# Antibody substitutions against a bacterial DUF2188 protein

The target was a bacterial DUF2188 domain-containing protein, possibly one domain of a longer chain.

Target sequence: MDSSKRNKRGRTWHQHVVPFEDGWAVRREGNKGITSKHQKQSTAIRKAKSMAKKYKADVIIHRASGGIRERISYTTKE

Starting antibody Fv: VH: QVQLVQSGAEVKKPGASVKVSCKASGYNLTDYWTHWVRQAPGQGLEWMGYINAYYGLTKYNEKFKGKATMTSDTSASTAYMELSSLRSDDTAVYYCARGDEDNGALDYWGQGTTVTVSS VL: DIVMTQSPSTLSASVGDRVTITCKASQSISKYLAWYQQKPGKAPKLLISDASTLQSGVPSRFSGSGSGTEFTLTISSLQPDDFATYFCQQADIVPATFGQGTKLEIK

In silico complex, binder last:
Amino acid sequence: MDSSKRNKRGRTWHQHVVPFEDGWAVRREGNKGITSKHQKQSTAIRKAKSMAKKYKADVIIHRASGGIRERISYTTKE
Amino acid sequence: QVQLVQSGAEVKKPGASVKVSCKASGYNLTDYWTHWVRQAPGQGLEWMGYINAYYGLTKYNEKFKGKATMTSDTSASTAYMELSSLRSDDTAVYYCARGDEDNGALDYWGQGTTVTVSS
Amino acid sequence: DIVMTQSPSTLSASVGDRVTITCKASQSISKYLAWYQQKPGKAPKLLISDASTLQSGVPSRFSGSGSGTEFTLTISSLQPDDFATYFCQQADIVPATFGQGTKLEIK
């Protein structure tokens, strides 16, 4: 299995919770597309955490203005 | 050397449209947010909205929904803002600015584009 | 919308003075506040992000503090180059509103 994806744009399984339309979206870092849309940020965060735990990645939670509020890591094997 | 260079001044009649360009150099447009800010003559700064080409996202200040349309062309490293149905109170300087992904502040600004709407 | 209120609106000061400009938010914005300097005919210039983090290349006489709803910009010893208009901006939610500005004039 080719793991060279880490050598380019930094494509990973990290999950971004970003402002989108009138709500929020979950988006995998490195992908153009949106994984899911949510009206509330809390729902988007829950989905992002589920994905990040599965793939041992981080959740990056953005503020509505674009900056980062929080980064939550699930990269540990414990 | 990060730089944003905007298109030149425009004089328009009421009812017309204008499209302002903002060419970015020294960085990849998809790595940062591009914001638009206006400043009417003798007035303060007013946030209009942003576009992030990487996530395919736009957000508008509600005041400018239907007035402003923000787009980007990443292959040309250029962001655009179009203003429609211009009125005299749209007369202002329009800035593009780069928003830092971590802190959200506007760390580099274009030189501004003056749009004058008069009959 | 979060209303950002700066005080004073105009400040007259002399070279060498210590000046303080305040910015109040109508609701908590945590530390997500930026300060900008603008000279006539020029684009604004970022001075401070996240309430207190000095932008690279900005003189150390500029400092920022505060969190929640109340923030200050301080210039410890005013220089001729510092006469300008200063804006705060909240960078937490949209619309990312600016304060109305503080004009710093030479006495």
């Amino acid at each position: 299995m080719d793991s060279s994806k880490r050598n380019k744009r930094g494509r990973t399984w990290h999950q971004h919770v970003v402002p989108f339309e009138d709500g929020w979206a979950v988006r995998r870092e490195g992908n153009k597309g949106i994984t899911s849309k949510h009206q509330k940020q809390s729902t988007a965060i829950r989905k992002a955490k589920s994905m990040a735990k599965k793939y041992k990645a981080d959740v990056i939670i953005h503020r509505a203005s674009g900056g980062i509020r929080e980064r939550i890591s699930y990269t540990t094997k414990e | 050397q990060v730089q944003l260079v905007q298109s030149g001044a425009e004089v328009k009649k009421p009812g017309a449209s204008v499209k302002v360009s903002c060419k970015a150099s020294g960085y990849n447009l998809t790595d940062y947010w591009t914001h638009w800010v206006r400043q009417a003559p003798g007035q303060g700064l007013e946030w209009m909205g942003y576009i992030n080409a990487y996530y395919g996202l736009t957000k508008y200040n509600e005041k400018f929904k239907g007035k402003a349309t923000m787009t980007s062309d990443t292959s040309a490293s250029t962001a655009y803002m179009e203003l429609s149905s211009l009125r005299s109170d749209d007369t202002a300087v329009y800035y593009c600015a780069r928003g830092d992904e971590d802190n959200g502040a506007l760390d580099y600004w274009g030189q501004g584009t003056t749009v004058t709407v008069s009959s | 919308d979060i209303v950002m209120t700066q005080s004073p609106s105009t400040l007259s000061a002399s070279v060498g003075d210590r000046v303080t400009i305040t910015c109040k938010a109508s609701q908590s914005i945590s530390k997500y506040l930026a300060w900008y300097q603008q000279k006539p005919g020029k684009a604004p210039k970022l001075l401070i992000s996240d309430a207190s983090t000095l932008q690279s290349g900005v003189p150390s006489r500029f400092s920022g503090s505060g969190s929640g709803t109340e923030f200050t910009l301080t210039i410890s010893s005013l220089q001729p180059d510092d006469f300008a208009t200063y804006f705060c901006q909240q960078a937490d939610i949209v619309p990312a509103t600016f304060g109305q500005g503080t004009k710093l004039e030479i006495k």

The site combined strands and loops. Target V18, P19 and F20 offered a nonpolar surface, R27 a positive charge, and the stretch from H62 to R69 several hydrogen-bonding groups. Numbering is sequential along each chain. All structures, and every gain, loss or neutral effect, were computational estimates rather than measurements.

Each step modified the reference, the best design so far.

## Step 1: heavy-chain Y55Q+D100S

Heavy-chain Y55, in CDR-H2, lay against target V18 and R27, its backbone hydrogen-bonding to R27, while D100 in CDR-H3 grazed target G67. Y55Q+D100S came out behind in the prediction and was dropped. No reliable pose emerged. Losing the aromatic ring may have mattered, but the substitutions were not tested separately.

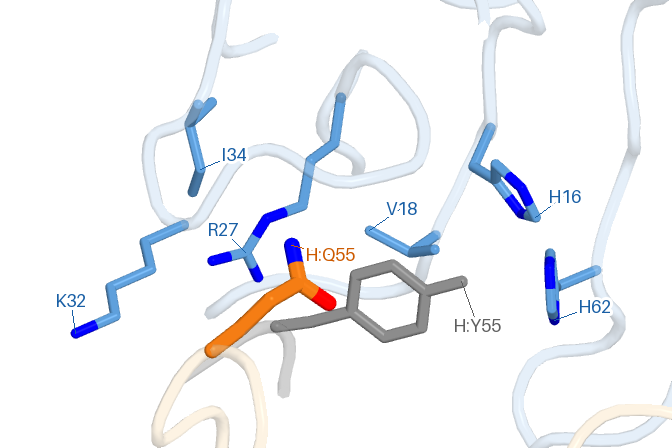
Heavy-chain Y55Q on the earlier pose near target V18 and R27, with the old side chain gray, the new orange and target residues blue. The close-ups each come from a single predicted structure, whose polar contacts are dashed; the description keeps to bonds found in a majority of the models.

## Step 2: heavy-chain K59I

In CDR-H2, heavy-chain K59 hydrogen-bonded to the backbone of target E21. K59I came out level in the prediction, so the reference stayed. Isoleucine only brushed target P19, suggesting that the lysine's bond contributed little.

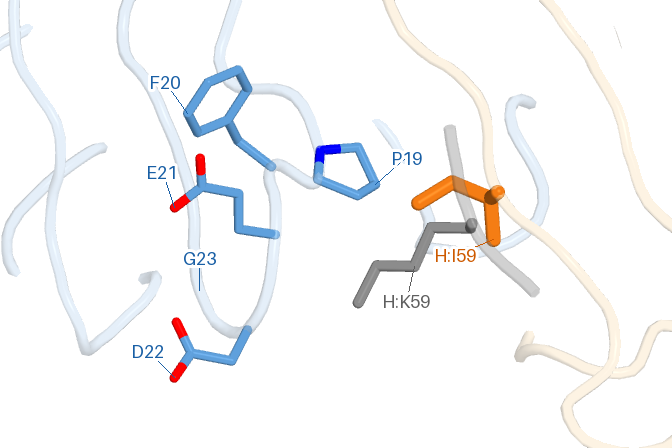
Heavy-chain K59I near target P19 and E21.

## Step 3: light-chain V94E

Light-chain V94, in CDR-L3, rested against target A64. The V94E variant was expected to be a weaker binder and was set aside. Its placement was uncertain, but a carboxylate plausibly made a poor neighbor for alanine's methyl group.

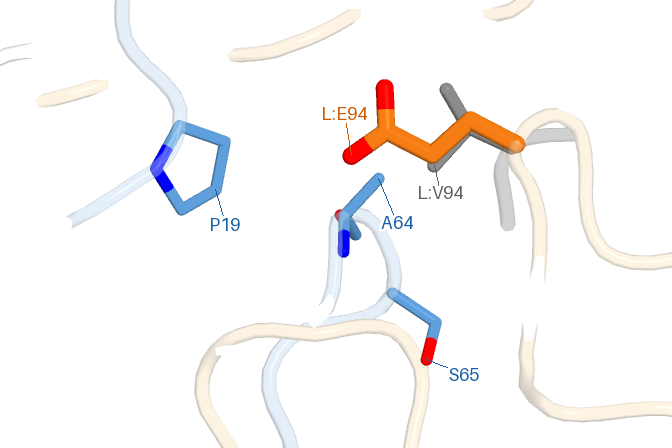
Light-chain V94E on the earlier pose, near target A64 and S65.

## Step 4: light-chain V94W

Light-chain V94W replaced the same valine beside target A64 with tryptophan. It too came out behind in the prediction, and valine stayed. No dependable pose was found. Together, the two results suggested limited room for longer side chains, charged or aromatic.

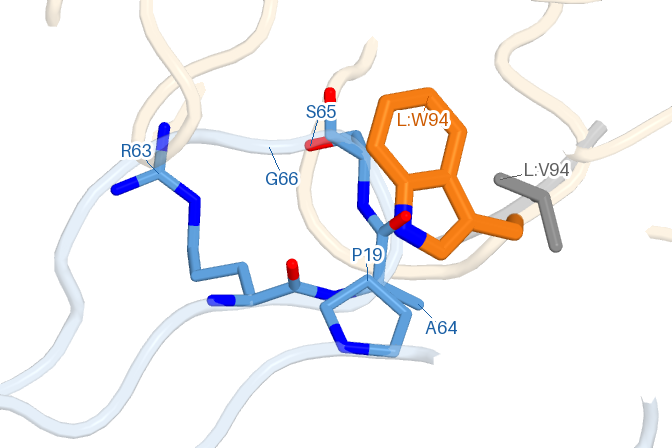
Light-chain V94W on the earlier pose, near target A64 and S65.

## Step 5: light-chain Y32D

The ring of light-chain Y32, in CDR-L1, leaned on target R63. Y32D was expected to give a weaker binder and was not kept. The new contacts were unresolved, but an opposite charge apparently could not replace an aromatic face against this arginine.

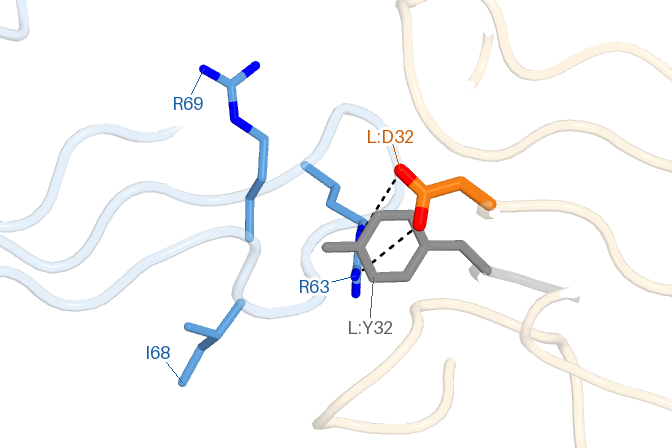
Light-chain Y32D near target R63 and R69.

## Step 6: heavy-chain N28L+Y32Q

Neither heavy-chain N28 nor Y32, both in CDR-H1, touched the target consistently. N28L+Y32Q came out ahead in the prediction and became the reference. The new residues made no lasting contact either. Heavy-chain Y50 lost its packing against target A64, and heavy-chain E101 its backbone bond with target I68. The contacts did not explain the gain, and neither substitution could be credited alone.

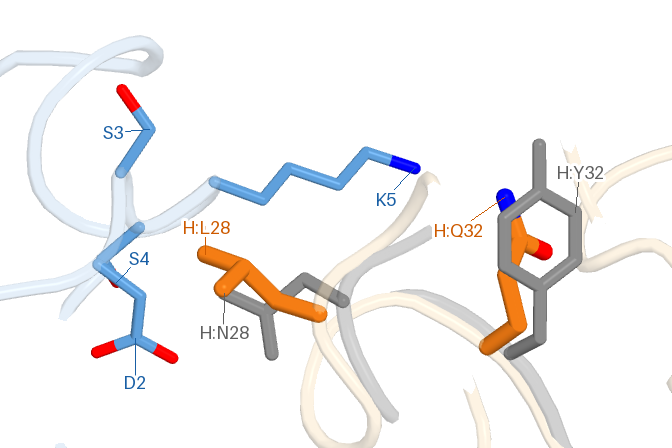
Heavy-chain N28L+Y32Q with target D2, S3, S4 and K5.

## Step 7: heavy-chain N103F

Heavy-chain N103, in CDR-H3, hydrogen-bonded through its backbone to target R63. N103F fell far behind in the prediction and was discarded. The variant could not be placed reliably; perhaps the rigid ring was too bulky here.

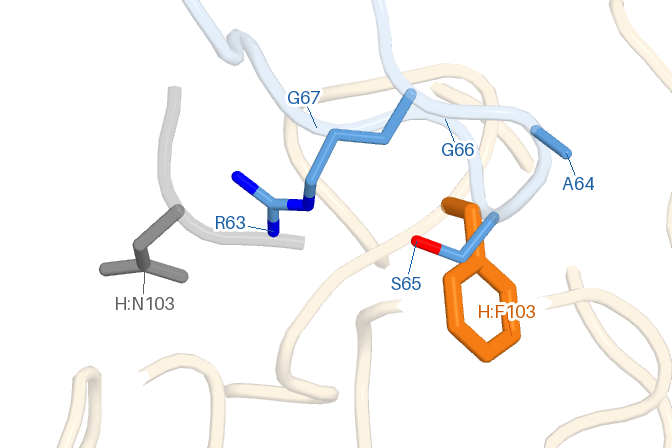
Heavy-chain N103F on the earlier pose, near target R63 through G67.

## Step 8: heavy-chain Y54D

In CDR-H2, heavy-chain Y54 hydrogen-bonded to the backbones of target G30 and N31, and through its own backbone to target R27. With Y54D, the antibody was expected to be a much stronger binder, and it became the reference.

Aspartate formed a salt bridge with target R27, the likely source of the gain. Heavy-chain Y55 also gained a hydrogen bond to the backbone of target P19, while light-chain V94 loosened from target A64.

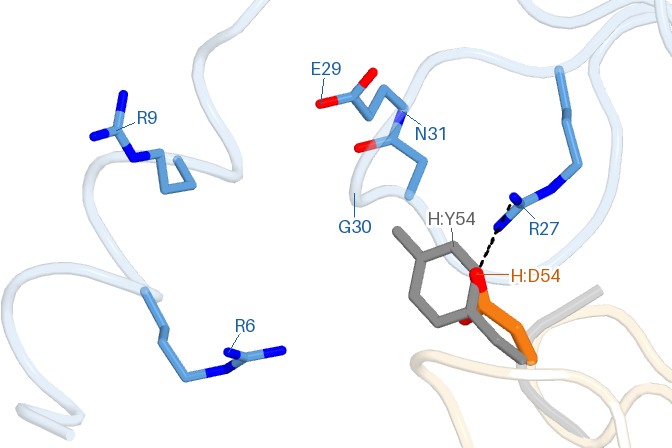
Heavy-chain Y54D near target R27, G30 and N31.

## Step 9: light-chain D92Y+V94S

In CDR-L3, light-chain D92 hydrogen-bonded through its backbone to target S65, and light-chain V94 now only skimmed target A64 and S65. D92Y+V94S came out far behind in the prediction and was dropped. No trustworthy pose resulted. Either substitution might have disturbed the loop shape that presented the backbone to target S65.

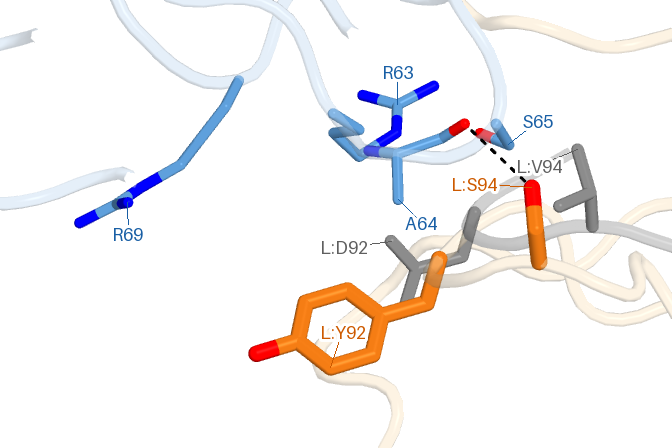
Light-chain D92Y+V94S near target A64, S65 and R69.

## Step 10: heavy-chain N52R

Heavy-chain N52, in CDR-H2, had no consistent target partner. N52R was expected to bind about as well as the reference, which was retained. Arginine brought a like charge near target R27. Heavy-chain D54 gained a backbone bond with target G33, and heavy-chain Y55 exchanged its bond to target P19 for packing against I34. These gains and costs may have cancelled.

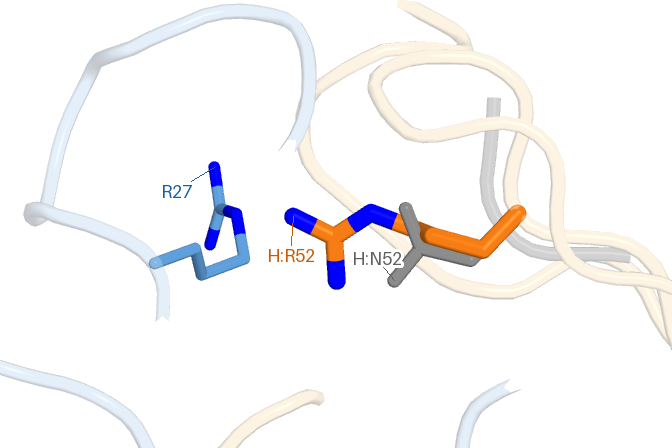
Heavy-chain N52R near target R27.

## Step 11: heavy-chain G104Y + light-chain Y32S

Heavy-chain G104, in CDR-H3, lightly touched target R63 and G67, while light-chain Y32 lay against target R63 and R69. The G104Y+Y32S variant was expected to be a much weaker binder and was not carried forward. Its pose was uncertain. Crowding at the former glycine, loss of the light-chain ring, or both could have been responsible.

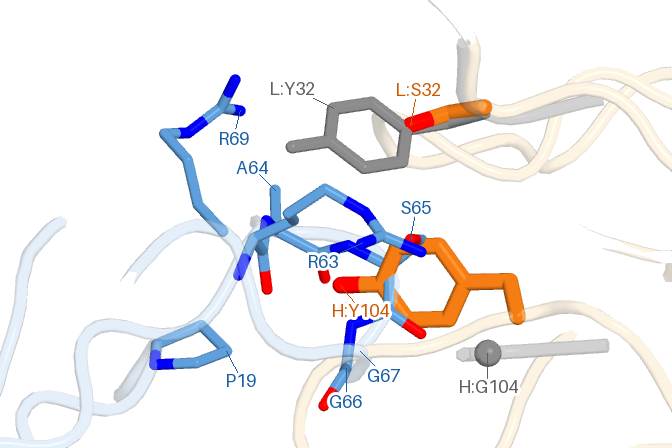
Heavy-chain G104Y + light-chain Y32S on the earlier pose, near target R63, G67 and R69.

## Step 12: heavy-chain N52R+N103L

Heavy-chain N52 still lacked a steady contact, and the backbone of heavy-chain N103 still bonded to target R63. N52R+N103L came out ahead in the prediction and became the reference.

The CDR-H2 changes of step 10 recurred, including the like-charge approach to target R27. Leucine made no lasting contact, but heavy-chain E101 gained packing against target H62, while heavy-chain D102 lost its backbone bond with target I68. Since N52R alone was neutral, N103L appeared to supply the gain, at least alongside that arginine. Leucine may have let CDR-H3 settle in a way that the larger phenylalanine could not.

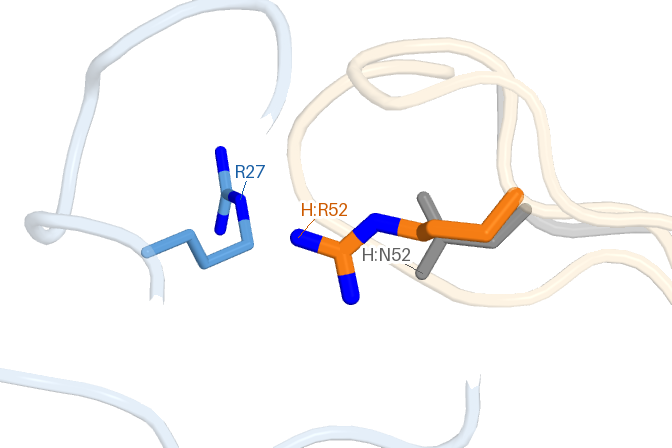
Heavy-chain N52R beside target R27.

## Step 13: heavy-chain Y55A

Heavy-chain Y55 now nestled among target V18, F20, R27, G33 and I34. Y55A put the design far behind in the prediction, so tyrosine stayed. Alanine only grazed target F20, K32 and I34, and heavy-chain D54 lost its backbone bond with target G33. A methyl group probably could not cover the surface that the ring had buried.

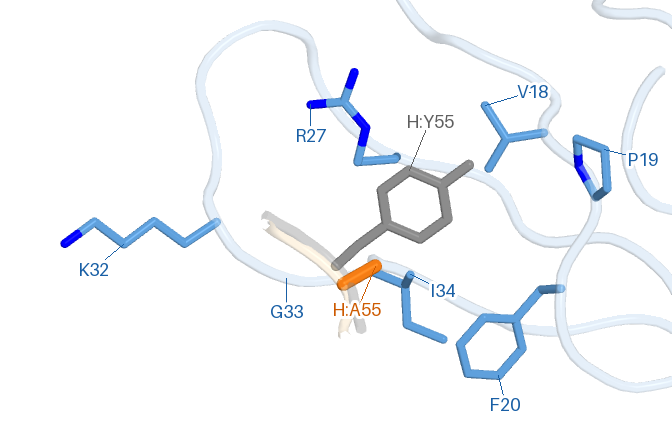
Heavy-chain Y55A among target V18, F20, R27 and I34.

## Step 14: heavy-chain L28T

Heavy-chain L28, introduced into CDR-H1 in step 6, had no persistent target contact. L28T was expected to make a stronger binder and became the reference. Threonine had no steady partner either, and light-chain V94 lost packing against target S65, so the contacts left the improvement unexplained.

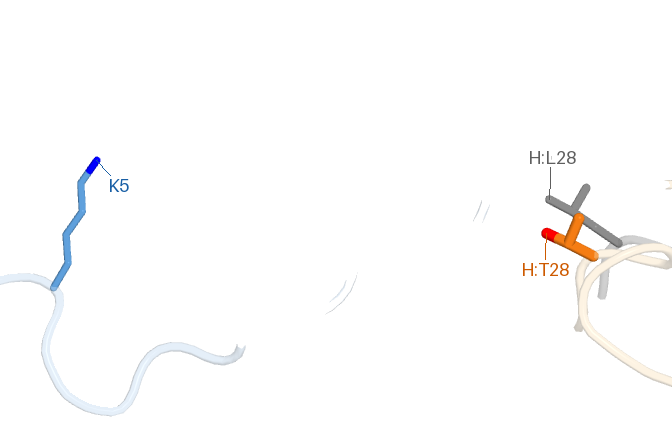
Heavy-chain L28T with target K5.

## Step 15: heavy-chain L57I

In CDR-H2, heavy-chain L57 sat against target P19. L57I came out far behind in the prediction and was rejected. Isoleucine lay against target V18 and F20 instead. Heavy-chain D54 lost its salt bridge with target R27, and heavy-chain Y55 its packing against target F20 and I34. Branching closer to the backbone may have displaced the loop.

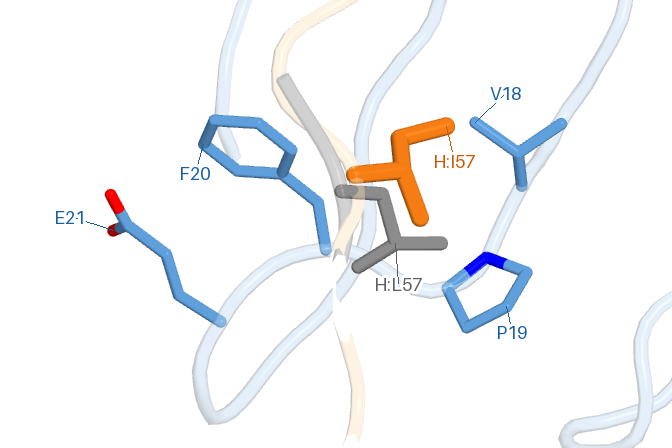
Heavy-chain L57I near target V18, P19 and F20.

## Heavy-chain N28T+Y32Q+N52R+Y54D+N103L

The best design overall came from step 14. It kept the starting light chain and was expected to be a much stronger binder than the starting antibody, with a confidently modelled interface.

Final sequence: VH: QVQLVQSGAEVKKPGASVKVSCKASGYTLTDQWTHWVRQAPGQGLEWMGYIRADYGLTKYNEKFKGKATMTSDTSASTAYMELSSLRSDDTAVYYCARGDEDLGALDYWGQGTTVTVSS VL: DIVMTQSPSTLSASVGDRVTITCKASQSISKYLAWYQQKPGKAPKLLISDASTLQSGVPSRFSGSGSGTEFTLTISSLQPDDFATYFCQQADIVPATFGQGTKLEIK

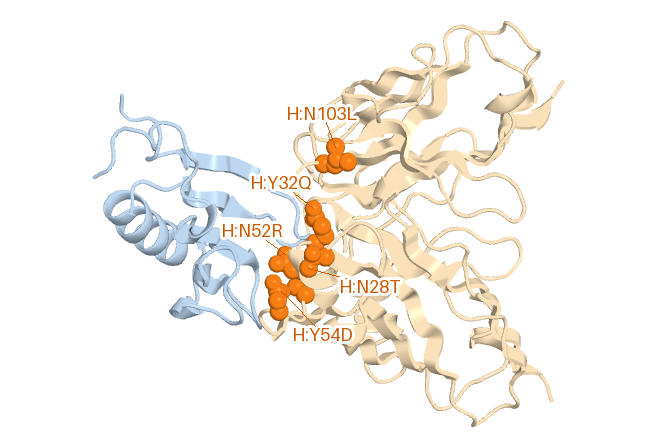
The final complex, with the target pale blue, the binder pale orange and side chains that differ from the start as orange spheres.

## What the target wanted from a binder

In heavy-chain CDR-H2, the predictions favored aspartate at 54 to pair with target R27, tyrosine at 55 to cover target V18, F20 and I34, and leucine at 57 against target P19. Away from steady contacts, they favored heavy-chain T28, and L103 alongside R52. Heavy-chain W33, Y50 and E101 also carried contacts but were never varied.

In the light chain, the predictions favored an aromatic ring at 32 against target R63, a compact valine at 94, and an unchanged CDR-L3, whose A91 and D92 backbones bonded to target S65.

They disfavored alanine at heavy-chain 55, isoleucine at 57 and phenylalanine at 103, as well as glutamate or tryptophan at light-chain 94. Charge matching depended on location: replacing tyrosine with aspartate was predicted to help beside target R27 but to hurt beside target R63.